# Fitting a nanobody to a Ner winged helix-turn-helix domain

How can a binder cover hydrophobic side chains that lie among long, positively charged ones? That is the problem posed by a largely helical site on the Ner winged helix-turn-helix DNA-binding domain-containing protein from Rhodoblastus. All structures and outcomes here are computed, and none has been tested experimentally.

Target: MTASSHVPSGWHRADIIAAVRKRGSTLSEMGRNIGLAPKSMHWALGKRHPRANVAISKFIGVPLHELWPSFYPAPLAEATPENALLSRKKAS

Starting nanobody: QVQLQESGGGLVQPGGSLRLSCAASGLDYLIETMSWYRQAPGKERELVATTDVIFGKNQYADSVKGRFTISRDNAKNTVSLQMNSLKPEDTAVYYCNLKAVDVRDTEDYWGQGTQVTVSS

The two are predicted to dock like this:
């Protein structure tokens, strides 16, 4: 009970599956929509697969860093110079 | 490098049909939406049809509802527009548009356009 609560373990795969189903879809259906096999979608529940991870994140409305903090670090404060540069790399 | 190749345009009589196709190559990002726009001479470019790849929803301009069908082949990153019951008012250059996303950013890609002419 004494460990820091600021290092989240991410979402359990069962909760991700449930969130997708509550929004009216399945991992297999999402895979068909984005051109990925069902096994790739299920792998992405616990493995880094940016295409599948982004699709799931956008579909259920949960940030990548909340779902999979070990793969996707939480955003730093926007005012840091490093974050400002990363946020604007596509502005040109 | 990302490239969009449109095909399927041409000259057709009123009431005829055409099928436009747009294939994307060189794209490693997730495609979020695929859309068709059109622009007639002297007019602003308008959205004709769009498909949201993530949510699986299609939307159409009122002027083409029931006549045009957007579809995609997700394995080939290809979007098509089946255009039936064509009218002279459908004459325009048709443009393919893809919105792609990565972890941090969204990118728009546009094709060069394909001419559709509906004339007697």
């Amino acid at each position: 009970m004494t460990a820091s609560s600021h290092v989240p373990s991410g979402w359990h795969r069962a909760d991700i599956i449930a969130a997708v189903r509550k929004r009216g879809s399945t991992l297999s259906e999402m895979g068909r929509n984005i051109g990925l096999a069902p096994k790739s979608m299920h792998w992405a529940l616990g493995k880094r697969h940016p295409r599948a991870n982004v699709a799931i994140s956008k579909f259920i409305g949960v940030p990548l860093h909340e779902l999979w903090p070990s793969f996707y670090p939480a955003p730093l404060a926007e005012a840091t110079p490093e974050n400002a540069l990363l946020s604007r790399k596509k502005a040109s | 490098q990302v490239q969009l190749q449109e095909s399927g345009g041409g000259l057709v009589q009123p009431g005829g049909s055409l099928r436009l196709s747009c294939a994307a190559s060189g794209l490693d990002y997730l495609i979020e939406t695929m859309s068709w726009y059109r622009q007639a001479p002297g007019k602003e470019r308008e959205l004709v049809a769009t498909t949201d790849v993530i949510f699986g929803k299609n939307q159409y301009a009122d002027s083409v509802k029931g006549r045009f069908t957007i579809s995609r082949d997700n394995a080939k990153n290809t979007v098509s527009l089946q255009m039936n019951s064509l009218k002279p008012e459908d004459t325009a250059v048709y443009y393919c548009n893809l919105k792609a996303v990565d972890v941090r950013d969204t990118e728009d890609y546009w094709g060069q356009g394909t001419q559709v002419t509906v004339s007697s």

Numbering runs sequentially along each chain, without an antibody scheme. Every swap is in the binder, and each step modifies the reference, the best design so far.

## Step 1: F55->W, D102->L, R104->K

F55 in CDR2 rests against target F59. In CDR3, D102 grazes target V54 and R104 has no steady partner. What do these swaps do?

Result: A predicted loss, with no reliable binding pose. Tryptophan may be too bulky beside F59, but the three effects cannot be separated.

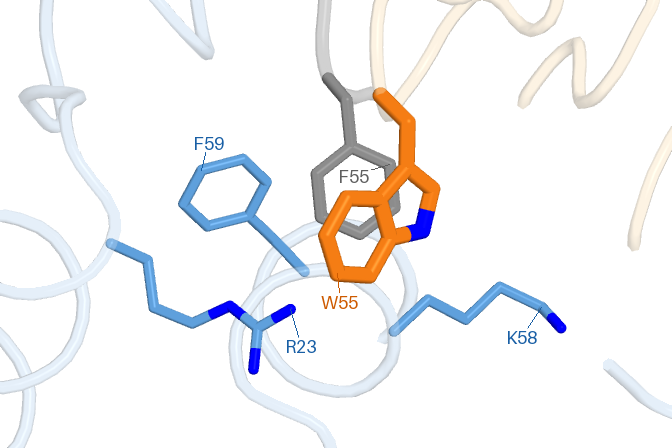
F55->W near target R23, K58 and F59, with the old side chain gray, the new one orange and target residues blue. The close-ups each come from a single predicted structure, whose polar contacts are dashed; the text follows the consensus of the predictions, so the two can differ.

## Step 2: L30->P, V53->I, V103->T

L30 in CDR1 lies against target I34, V54 and A55. V53 in CDR2 brushes target N33 and I34, while V103 in CDR3 meets target Y72. How does this combination fare?

Result: The calculation strongly disfavors it and cannot place the binder confidently. Proline constrains the backbone and threonine adds polarity, so either could disturb a hydrophobic contact.

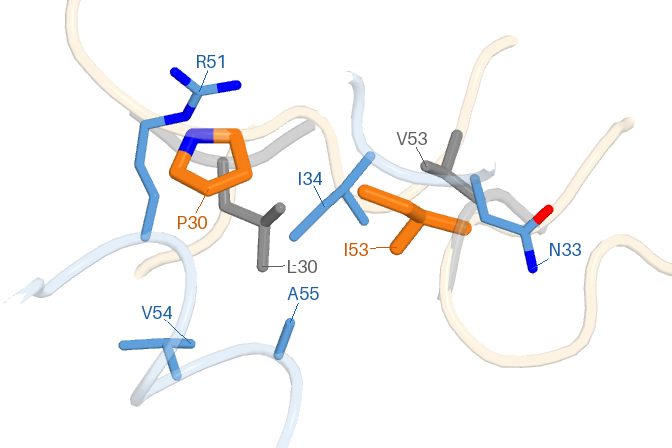
L30->P and V53->I laid onto the earlier pose, near target N33, I34, R51, V54 and A55.

## Step 3: Y29->S, T33->S, V101->T

In CDR1, Y29 skims target R51 and T33 has no steady contact. V101 in CDR3 leans on target K58. What happens with small hydroxyl side chains at all three?

Result: The set is predicted to be advantageous and becomes the reference. The contacts stay much the same, leaving the gain unexplained, though threonine may suit the partly polar surroundings of a lysine.

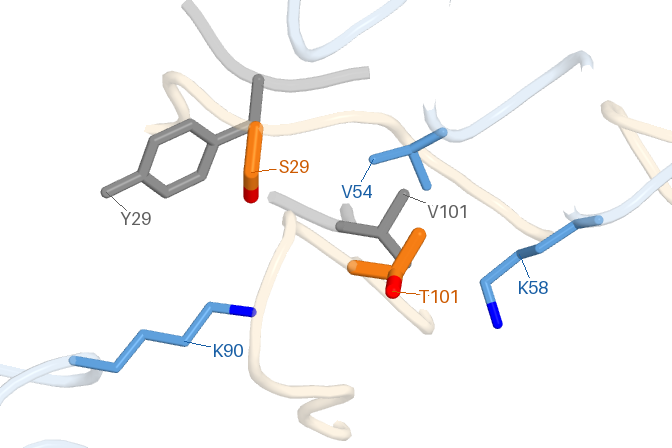
V101->T and Y29->S near target V54, K58 and K90.

## Step 4: T101->I, V103->R, E107->Y

Within CDR3, T101 contacts target K58, V103 sits against target L64 and Y72, and E107 grazes target K90. How do larger side chains fare?

Result: A large predicted loss, with the pose left uncertain. Arginine may bring unwelcome bulk and charge to a hydrophobic contact, although the other swaps could contribute.

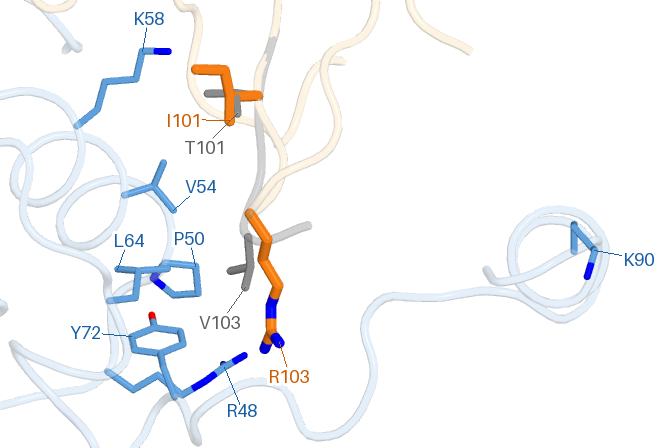
V103->R and T101->I near target V54, K58, L64 and Y72.

## Step 5: L30->G, V53->A, I54->E

L30 touches target I34, R51, V54 and A55. V53 meets target N33 and I34, and I54 in CDR2 meets target K58 and F59. What follows from exchanging all three?

Result: This is predicted to be very damaging, and no dependable pose emerges. Stripping so much hydrophobic surface probably costs more than glutamate could recover near K58.

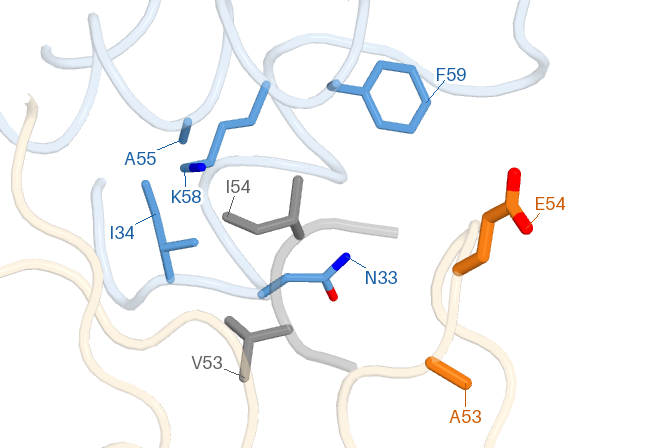
I54->E and V53->A laid onto the earlier pose, near target N33, I34, K58 and F59.

## Step 6: S29->F, L30->F, T101->I

S29 brushes target R51, L30 covers the patch around target I34 and A55, and T101 meets target K58. What does extra hydrophobic bulk do?

Result: The variant is heavily disfavored by the calculation, and its placement is unclear. Shape may matter more than hydrophobicity here, but no single swap can be blamed.

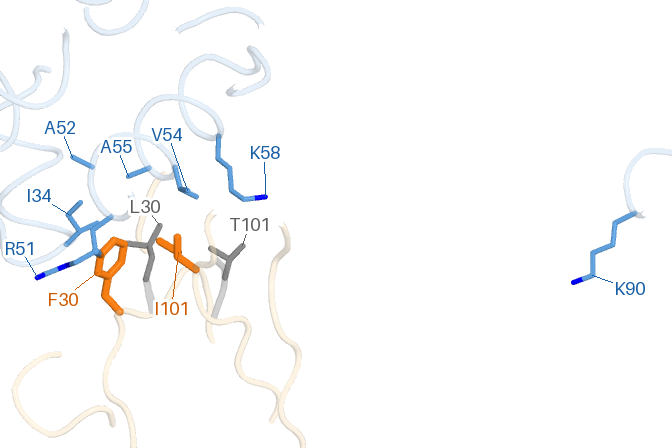
L30->F and T101->I near target I34, V54, A55 and K58.

## Step 7: E32->Q

E32 in CDR1 lies along target K58 and forms a salt bridge with it. How much does the charge matter?

Result: The swap is predicted to be tolerated, and the reference stands. Q32 loses the bridge and only grazes K58. The ion pair seems to add little, perhaps because water competes for both charges.

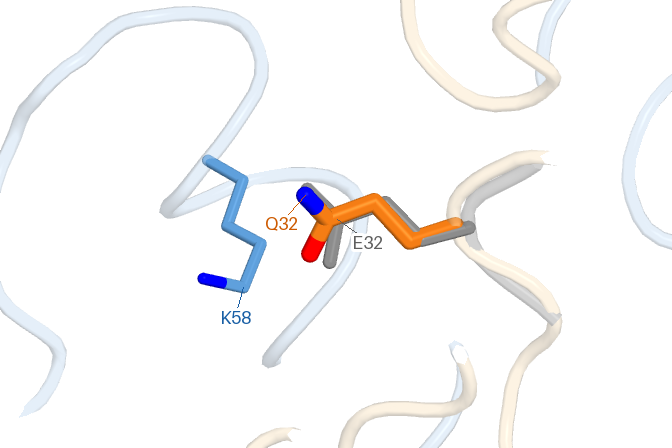
E32->Q beside target K58.

## Step 8: D52->N, V53->D, D105->Y

V53 rests against target N33 and I34, its neighbor D52 has no steady partner, and D105 in CDR3 skims target S87. What does redistributing charge do?

Result: A predicted gain, and all three swaps carry forward. D53 touches N33 and I34 only lightly, N52 and Y105 make no steady contact, and V103 gains contact with target V54. The loops may settle more favorably, though the responsible swap is unknown.

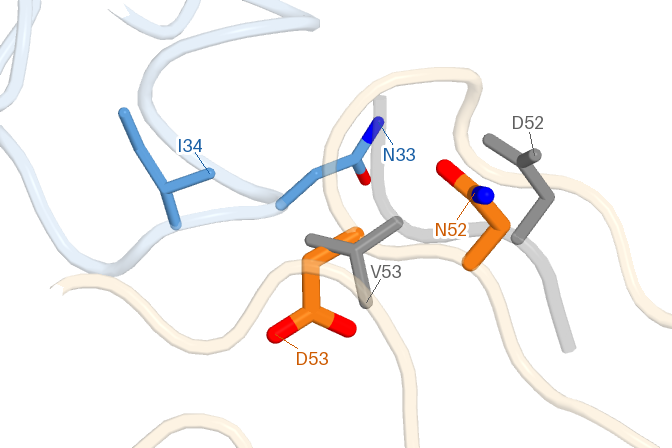
V53->D and D52->N near target N33 and I34.

## Step 9: R104->L

R104 makes glancing contact with target L86. What changes with a hydrophobic replacement?

Result: The calculation is indifferent, so R104 stays. Leucine brushes target L86 and K90, while V103 loses target V54. Position 104 appears peripheral.

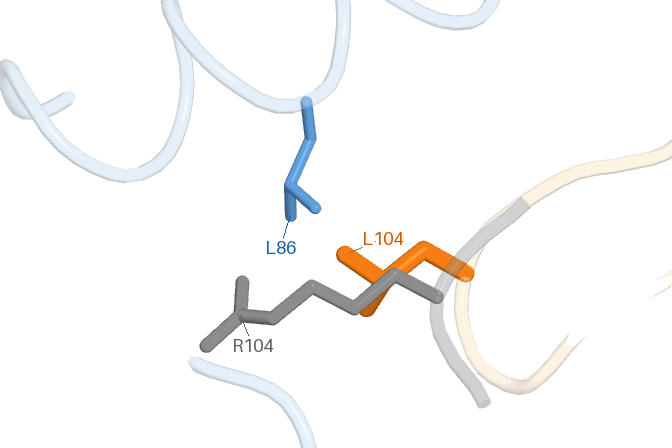
R104->L near target L86.

## Step 10: T106->K

T106 in CDR3 just reaches target K58. How does a lysine fare here?

Result: It is predicted to be severely damaging. K106 puts a positive charge close to K58, and V103 loses target V54. Repulsion is the likely cause, showing how a marginal contact can still restrict the choice of residue.

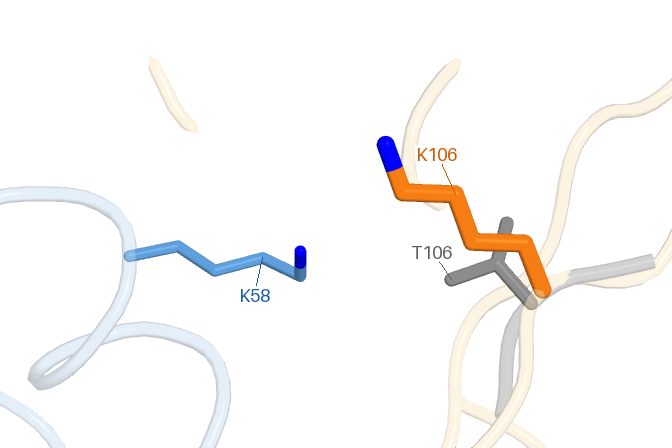
T106->K beside target K58.

## Step 11: N58->T

The binder's N58, in CDR2, has no steady contact with the target. Does its identity matter?

Result: Threonine is favored by the calculation and joins the reference. It makes no steady contact either, so the interface offers no explanation. An effect on the loop's conformation is possible.

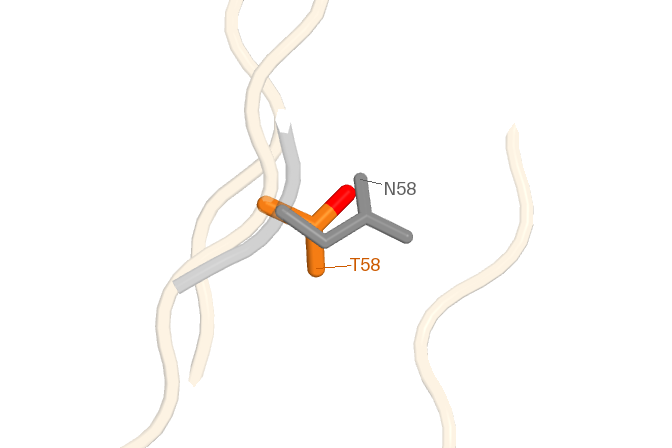
N58->T, with no target residue close enough to be drawn.

## Step 12: I54->V

The binder's I54 nestles against target A55, K58 and F59. What does removing one carbon do?

Result: No real change is predicted, and isoleucine stays. Valine keeps K58 and F59 but gives up A55. L30 gains target R51 and V54, D53 gains target I34, and V103 loses target V54. These adjustments may cancel out.

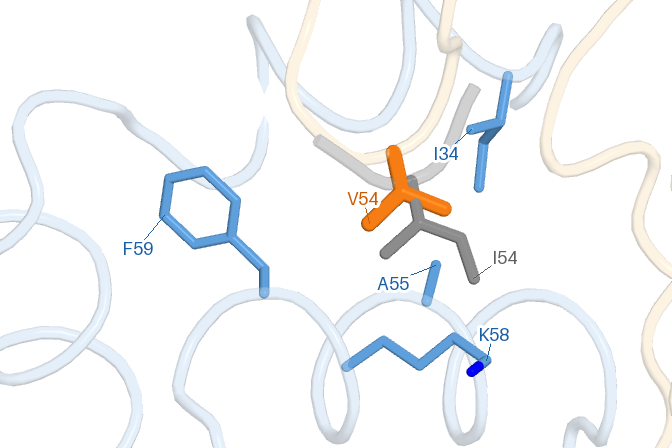
I54->V near target I34, A55, K58 and F59.

## Step 13: L30->F, G56->W, Y105->M

L30 contacts target I34 and A55, G56 in CDR2 grazes target N33, and Y105 brushes target N83 and K89. How are these swaps received?

Result: A steep predicted loss, without a trustworthy pose. The new rings may crowd the interface. Every replacement of L30 has accompanied a large loss, though always alongside other swaps.

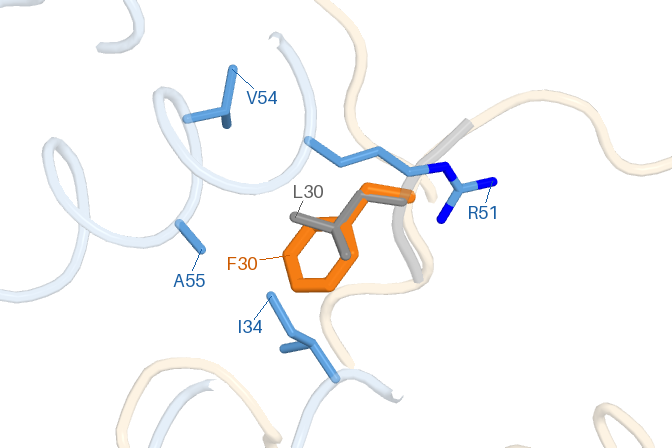
L30->F laid onto the earlier pose, near target I34, R51, V54 and A55.

## Step 14: E32->H, G56->K, E107->Q

E32 pairs with target K58, G56 skims target N33, and E107 now has no steady partner. What does a more positive binder do?

Result: The calculation strongly disfavors it and finds no convincing pose. Losing the bridge was tolerated in step 7, so suspicion falls on histidine's shape, the loss of glycine, or the overall charge shift against a basic site.

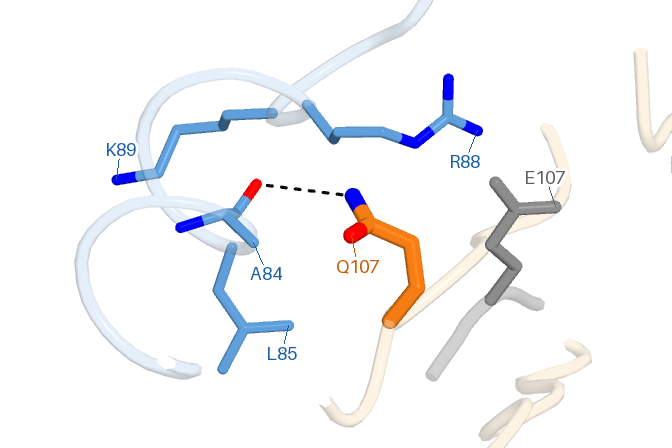
E107->Q near target A84, L85, R88 and K89.

## Step 15: D53->P

D53 lightly touches target N33 and I34. What happens with a more rigid residue?

Result: Proline is predicted to be damaging. It settles against N33 and the pose shifts. L30 gains target V54 while V103 loses it, and framework R72 forms a hydrogen bond to the backbone of target N33. The new contacts apparently fail to offset a less favorable loop shape or the lost charge.

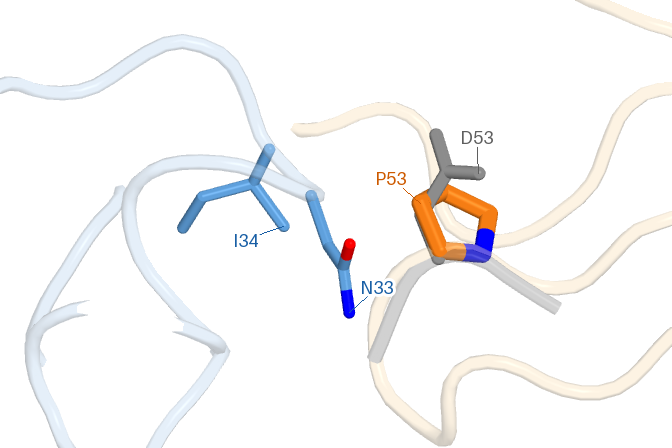
D53->P near target N33 and I34.

## Step 16: F55->M, D102->E, Y105->W

F55 rests against target F59, D102 grazes target V54, and Y105 brushes target N83 and K89. How do these fairly conservative swaps fare?

Result: They are predicted to be tolerated, leaving the reference unchanged. M55 keeps F59, E102 still grazes V54, and W105 skims target K90. A flexible hydrophobic chain can apparently stand in for the ring at 55.

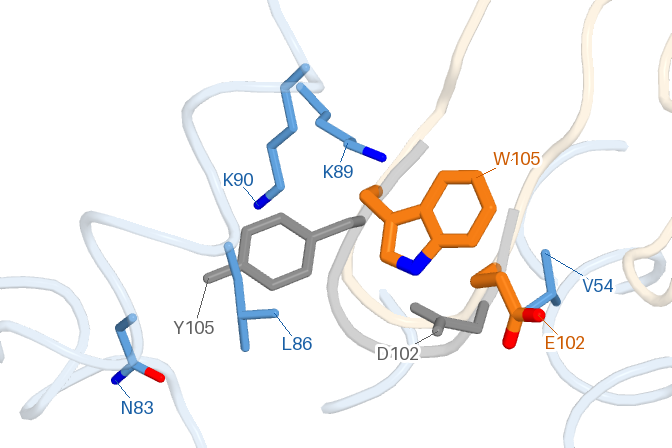
Y105->W and D102->E near target V54, N83, L86, K89 and K90.

## What the target wants

The best design comes from step 11 and carries Y29->S, T33->S, D52->N, V53->D, N58->T, V101->T and D105->Y. It shows a large predicted gain over the start, with a confidently modelled interface.

Final nanobody: QVQLQESGGGLVQPGGSLRLSCAASGLDSLIESMSWYRQAPGKERELVATTNDIFGKTQYADSVKGRFTISRDNAKNTVSLQMNSLKPEDTAVYYCNLKATDVRYTEDYWGQGTQVTVSS

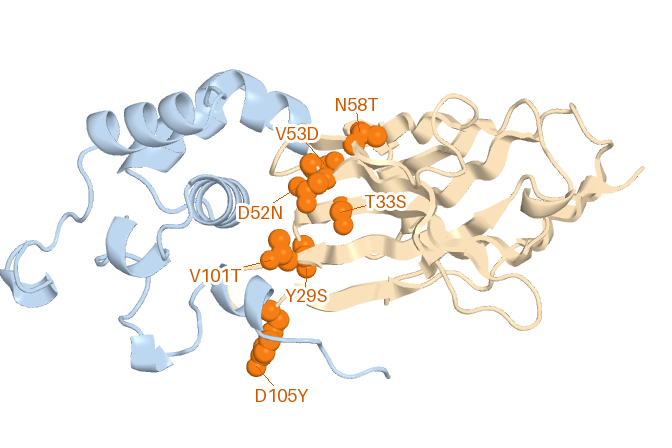
The final complex, with the target pale blue, the binder pale orange and side chains that differ from the start as orange spheres.

The predictions favor moderately sized hydrophobic side chains on the binder: leucine at 30 against target I34 and A55, isoleucine or valine at 54 against target K58 and F59, phenylalanine or methionine at 55 against target F59, and valine at 103 against target V54, L64 and Y72.

Around these, they favor polar partners. Target K58 is met by T101 and by glutamate at 32, where glutamine also serves. Backbone hydrogen bonds link binder D28 and S29 to target R51, and framework N74 bonds to the backbone of target R32 and N33.

The clearest things to avoid are a positive charge at binder position 106, beside target K58, and proline at 53. Replacing L30 or G56, or enlarging T101 or V103, also looks unfavorable, though that evidence comes only from combined swaps.